Q: What surface does this 76-residue minibinder cover? Its target is an unannotated protein from a freshwater metagenome, possibly just one domain.

Target: MGTPRKCPDCGTKLVPIVFGMPGPELFDQARQGNVILGGCCIMPINPTRGCTQCGWEYMPPPTDEFEEQYLRELLSRDE

Starting binder: SKKLRYKIMMEMNKFFKKFAKVNPEAAYEIDAKMYAEAMEVFKEDDDEEAYIKALKILEKYEKEAAEKYGFDYLNN

Co-folded model of the target and the binder:
Amino acid sequence: MGTPRKCPDCGTKLVPIVFGMPGPELFDQARQGNVILGGCCIMPINPTRGCTQCGWEYMPPPTDEFEEQYLRELLSRDE
Amino acid sequence: SKKLRYKIMMEMNKFFKKFAKVNPEAAYEIDAKMYAEAMEVFKEDDDEEAYIKALKILEKYEKEAAEKYGFDYLNN
């Protein structure tokens, strides 16, 4: 089960989410809808693809117990 | 705890992504300042009081986006 190519909510092709400080070419790619700008801060697990239409984001599966605990704590509402 | 720091970073990133669709250069300028201020708060403590302070920082920059750049995150 690899990285999905299309948004499960609307079927639109997913585009890469690119992190870090962009140069002018990356801004142009984002304006064209070819990438999503992820921001300048990187967390232990980040979404890697997204839908420009509905905002759905693909979060890659955790690869170890640390990443699993990170996602569990991040998504929990303190219970 | 570490989860509160990551929780606020996720909320700040949601704001960034919506703002970046409208004004990406302004969004990055605000993003860098906002995260720097929030990380200073968490340097001393990583508890609920620090999280509340970081939420106020996020609110400050949401207001700056509205006042300086015309982006009304809370109503869009």
């Amino acid at each position: 089960m690899g990285t999905p190519r299309k948004c499960p909510d609307c079927g639109t092709k997913l585009v890469p989410i690119v992190f870090g400080m962009p140069g002018p070419e990356l801004f142009d790619q984002a304006r064209q809808g070819n990438v999503i700008l992820g921001g300048c801060c990187i967390m232990p697990i980040n979404p890697t693809r997204g839908c420009t239409q509905c905002g759905w984001e693909y979060m890659p599966p955790p690869t170890d117990e640390f990443e699993e605990q990170y996602l569990r704590e991040l998504l929990s509402r303190d219970e | 705890s570490k989860k509160l720091r990551y929780k606020i970073m996720m909320e700040m990133n949601k704001f960034f992504k919506k703002f970046a669709k409208v004004n990406p250069e302004a969004a990055y300028e605000i993003d860098a300042k906002m995260y720097a201020e929030a990380m200073e708060v968490f340097k001393e403590d990583d508890d609920e009081e620090a999280y509340i302070k970081a939420l106020k920082i996020l609110e400050k920059y949401e207001k700056e986006a509205a006042e300086k750049y015309g982006f009304d995150y809370l109503n869009n």

A: Its first two helices cover the target's Leu37 to Pro44 loop and helical patches around Phe27 and Tyr70. All structures and binding changes here are computed predictions, not laboratory measurements.

Q: Binder Lys3, in the first helix, touches target Glu73 and pairs with Asp78. Is phenylalanine in its place a predicted improvement?

A: Yes, and this mutant becomes the current lead. The ring meets target Phe66, Gln69, Tyr70 and Glu73, so aromatic packing probably outweighs the lost salt bridge.

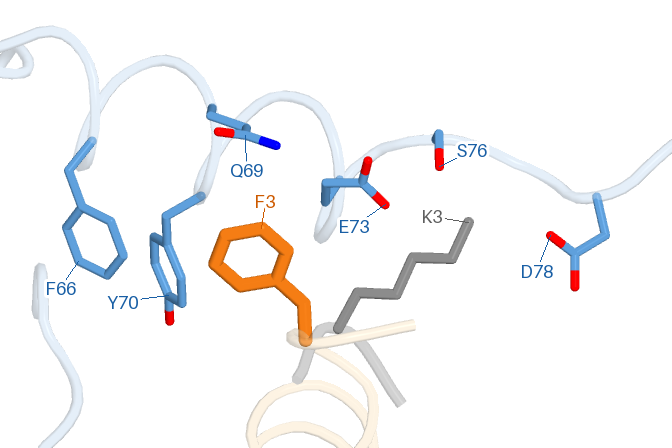
Phenylalanine (orange) in place of Lys3 (gray), with target Phe66, Tyr70 and Glu73 (blue). Dashes in these pictures mark polar contacts in a single prediction; the text counts only contacts that most of the models share.

Q: Binder Tyr6 touches target Pro44, Tyr70 and Leu74; Pro24 and Tyr28 share target Phe27, and Tyr28 hydrogen-bonds to target Gly39. With methionine, phenylalanine and leucine in their respective places, does the binder hold differently?

A: Yes, its predicted hold is far weaker. No reliable pose emerges, and no single edit can be blamed.

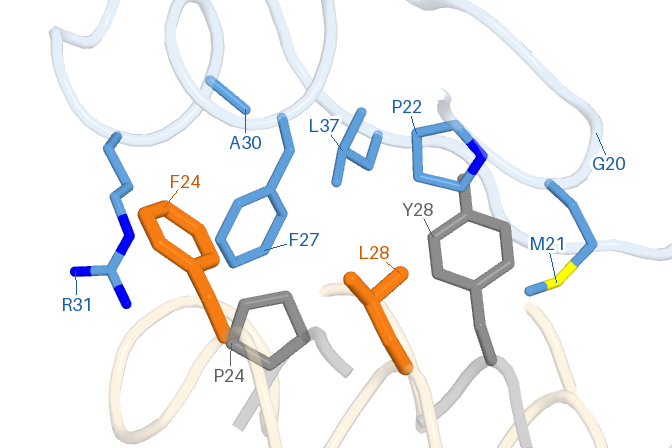
Leucine in place of Tyr28 and phenylalanine in place of Pro24, with target Pro22 and Phe27.

Q: Should I expect arginine in place of that same Tyr6, alone, to change binding?

A: Yes, the prediction is much worse, again without a trustworthy pose. A charged side chain probably suits this hydrophobic patch poorly.

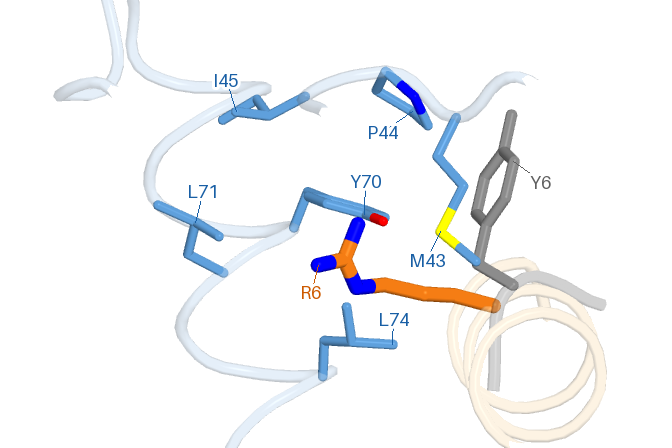
Arginine in place of Tyr6, overlaid on the earlier pose, with target Pro44, Tyr70 and Leu74.

Q: Binder Lys17 pairs with target Glu57, Pro24 touches target Phe27, and Glu62 has no lasting contact. Do arginine, leucine and lysine in their respective places tighten or loosen the modelled complex?

A: They tighten it, and all carry forward. Arg17 keeps the salt bridge and hydrogen-bonds to target Gly38's backbone, while Leu24 meets target Phe27, Ala30, Arg31 and Leu37. Either may offset the backbone bonds that binder Asn13 and Tyr28 lose.

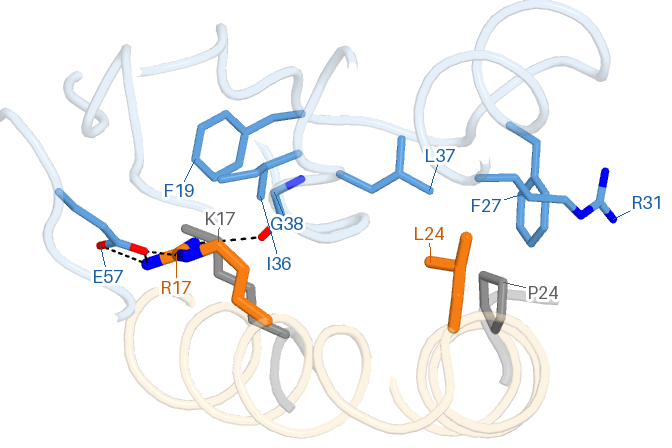
Arginine in place of Lys17 and leucine in place of Pro24, with target Phe27, Gly38 and Glu57.

Q: Binder Asp31, in the second helix, hydrogen-bonds to target Cys40's backbone. With tyrosine in its place, is binding tightened or loosened?

A: Greatly loosened, the model suggests. Tyrosine bonds to target Cys40 and Cys41, but binder Phe3 and Tyr6 lose contacts, perhaps because its bulk shifts the binder.

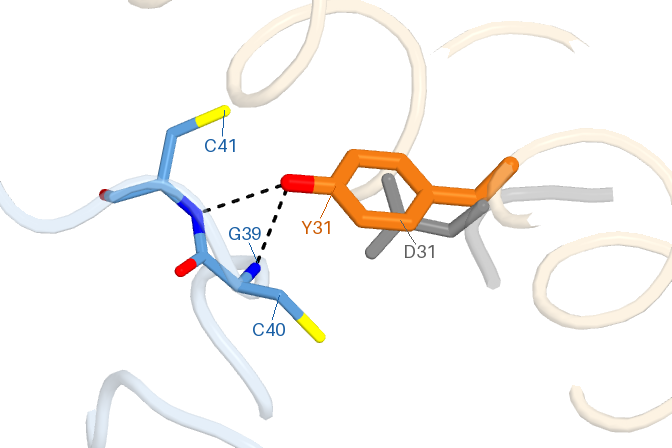
Tyrosine in place of Asp31, with target Gly39, Cys40 and Cys41.

Q: Binder Phe3 now touches target Leu74 alongside its earlier partners. Is histidine in its place predicted to improve on the current lead?

A: No, it is a step backward. Histidine retains only target Glu73, and is probably too polar for this patch.

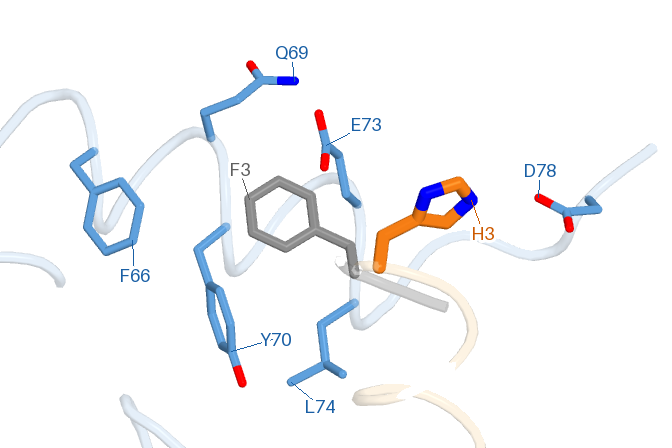
Histidine in place of Phe3, with target Phe66, Tyr70 and Glu73.

Q: Binder Ser1 has no persistent target contact. With glutamate in its place, does the binder hold differently?

A: Yes, its predicted grip weakens. Glutamate finds no steady partner either, so the contacts leave this unexplained.

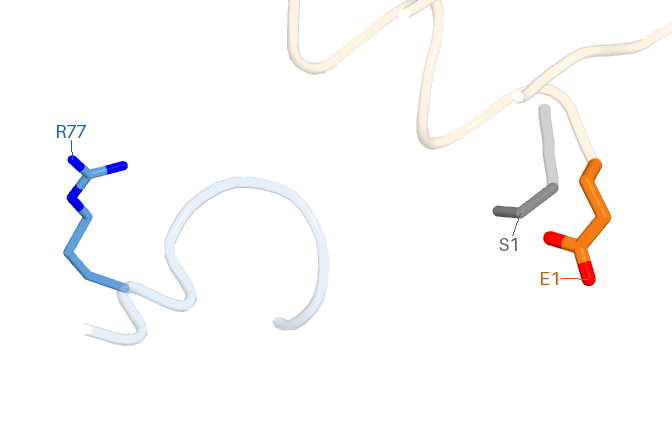
Glutamate in place of Ser1, with target Arg77.

Q: Binder Leu55, in the third helix, lies away from the target. Should tyrosine in its place change binding?

A: Predicted binding stays about the same, probably because tyrosine is also out of reach. Leucine stays.

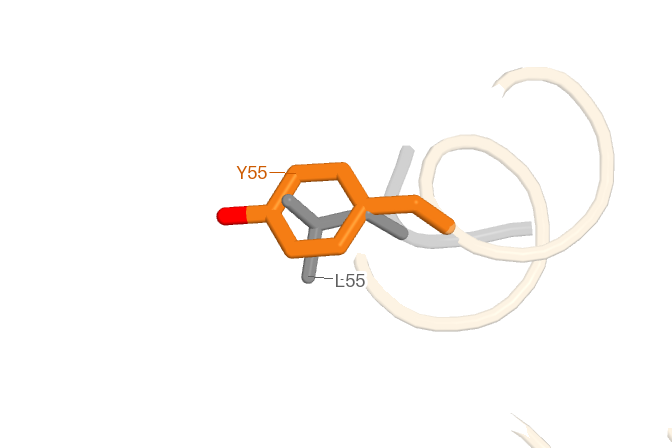
Tyrosine in place of Leu55, with no target residue nearby.

Q: Binder Tyr28 now rests against target Pro22 and Phe27. Does histidine in its place tighten or loosen the modelled complex?

A: It tightens it, and joins the current lead. The smaller ring keeps the same partners, so the contacts do not explain the gain.

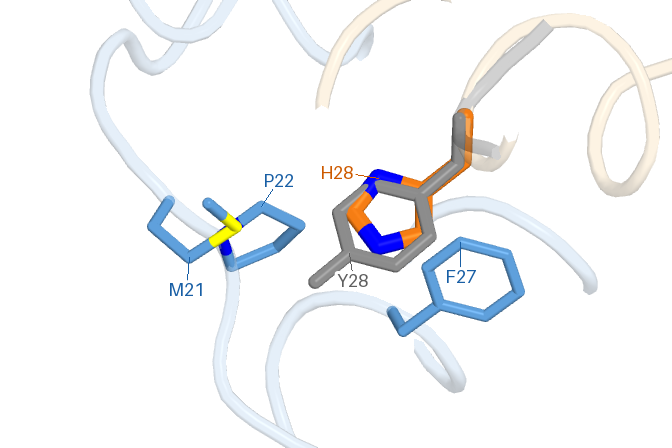
Histidine in place of Tyr28, with target Met21, Pro22 and Phe27.

Q: Binder Arg17 links target Gly38 and Glu57. With lysine back in its place, is binding tightened or loosened?

A: Sharply loosened, in the prediction. The salt bridge survives, but the Gly38 bond goes, and binder Asn13 loses target Phe19 and Gly38. Charge alone seems insufficient; arginine's broad tip can serve both partners.

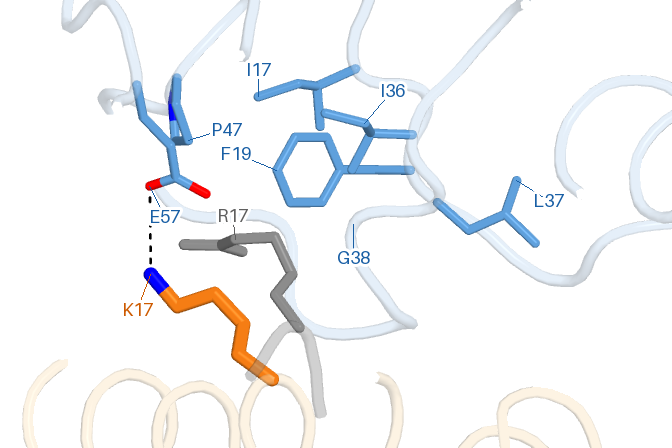
Lysine in place of Arg17, with target Phe19, Gly38 and Glu57.

Q: Binder Met10 lies against target Met43 and Leu74. Is asparagine in its place a predicted improvement?

A: No, roughly equal, so methionine stays. Asparagine reaches the same partners, which may explain the tolerance.

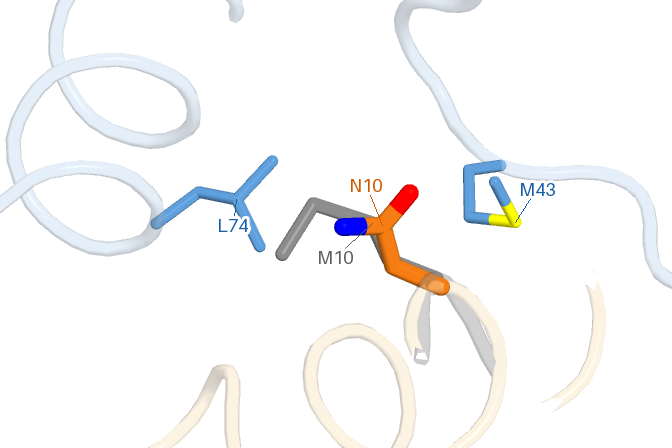
Asparagine in place of Met10, with target Met43 and Leu74.

Q: Binder Lys21, in the first helix, hydrogen-bonds to target Gln53's backbone. With arginine in its place, does the binder hold differently?

A: Yes, it is predicted to hold better, and the edit is kept. Arginine preserves that bond and also lies against target Cys54 and Gly55, plausibly helped by its flat tip.

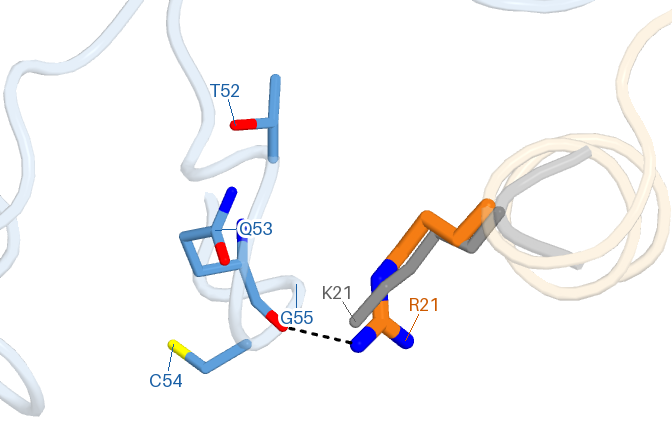
Arginine in place of Lys21, with target Gln53, Cys54 and Gly55.

Q: Binder Ala32 only grazes target Met21. Should I expect lysine in its place to change binding?

A: No, predicted binding is left intact, and alanine stays. Lysine leans on Met21, but apparently adds little.

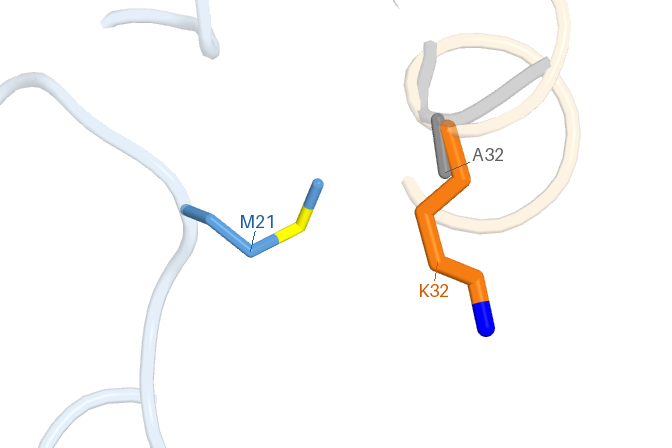
Lysine in place of Ala32, with target Met21.

Q: Does asparagine in place of binder Arg17, the partner of target Gly38 and Glu57, tighten or loosen the modelled complex?

A: It loosens it greatly. Asparagine hydrogen-bonds to Glu57, but cannot form the salt bridge and is probably too short to reach Gly38 as well.

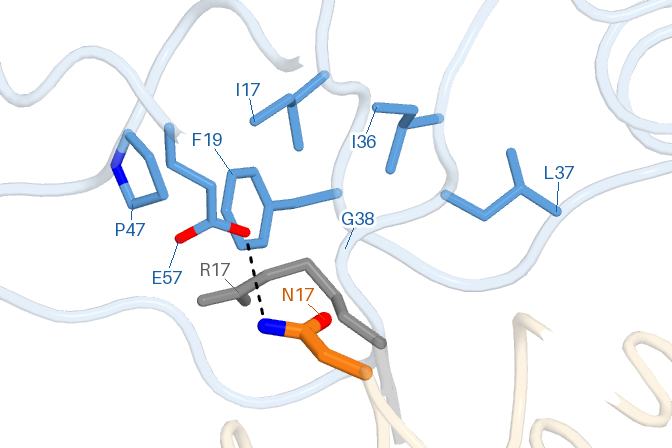
Asparagine in place of Arg17, with target Gly38 and Glu57.

Q: Binder Lys2, just before the first helix, has no regular target partner. With arginine in its place, is binding tightened or loosened?

A: Seemingly neither, in the model, so lysine stays. A hydrogen bond to target Gln69 appears, perhaps too exposed to matter.

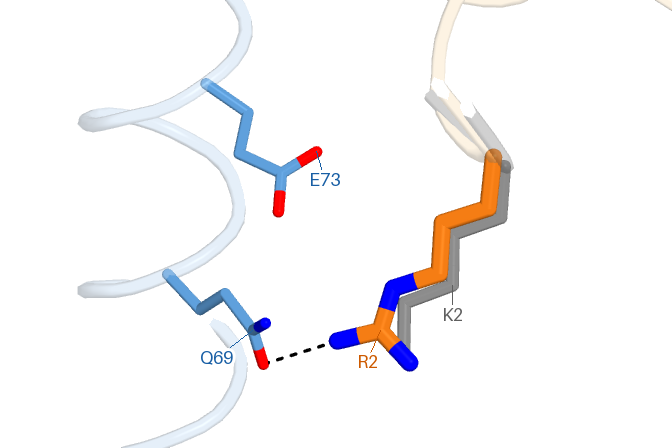
Arginine in place of Lys2, with target Gln69 and Glu73.

Q: Binder Ser1 brushes target Glu73, Lys7 brushes target Leu74, and Met10 touches target Met43 and Leu74. Are proline, phenylalanine and isoleucine in their respective places a predicted improvement?

A: No, this mutant is a step backward. Pro1 has no steady partner, Phe7 meets target Leu74 and Arg77, and Ile10 keeps methionine's contacts. Binder Phe3 and Tyr6 lose Leu74, possibly through crowding, though no edit is isolated.

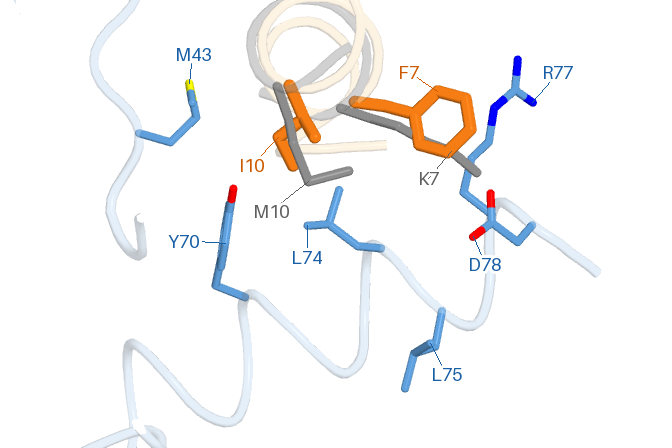
Isoleucine in place of Met10 and phenylalanine in place of Lys7, with target Met43, Leu74 and Arg77.

Q: Which design is best overall?

A: The one carrying Phe3, Arg17, Arg21, Leu24, His28 and Lys62. Its predicted binding is far better than the starting binder's, with a confidently modelled interface.

Best design: SKFLRYKIMMEMNKFFRKFARVNLEAAHEIDAKMYAEAMEVFKEDDDEEAYIKALKILEKYKKEAAEKYGFDYLNN

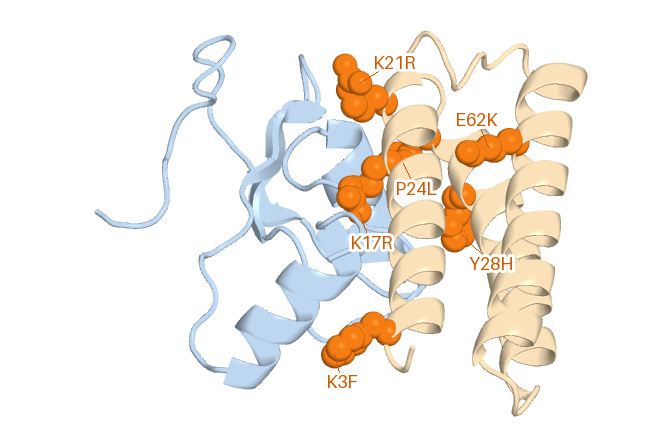
The final complex, with the target pale blue, the binder pale orange and changed side chains as orange spheres.

Q: What does this target want from a binder?

A: On the first helix, the predictions favor aromatic Phe3 and Tyr6 against the target's Tyr70 and Leu74 patch. They also favor Arg17 linking target Gly38 and Glu57, and Arg21 along target Gln53 to Gly55.

On the second helix, they favor compact His28 beside target Pro22 and Phe27, and small, polar Asp31 at target Cys40's backbone. Hydrophobic Leu24 fits against target Phe27, though its own contribution is untested.

They argue against histidine or lysine at binder position 3, arginine at 6, lysine or asparagine at 17, bulky tyrosine at 31 and glutamate at 1. Extra contacts from positions 2 and 32 bring no predicted gain.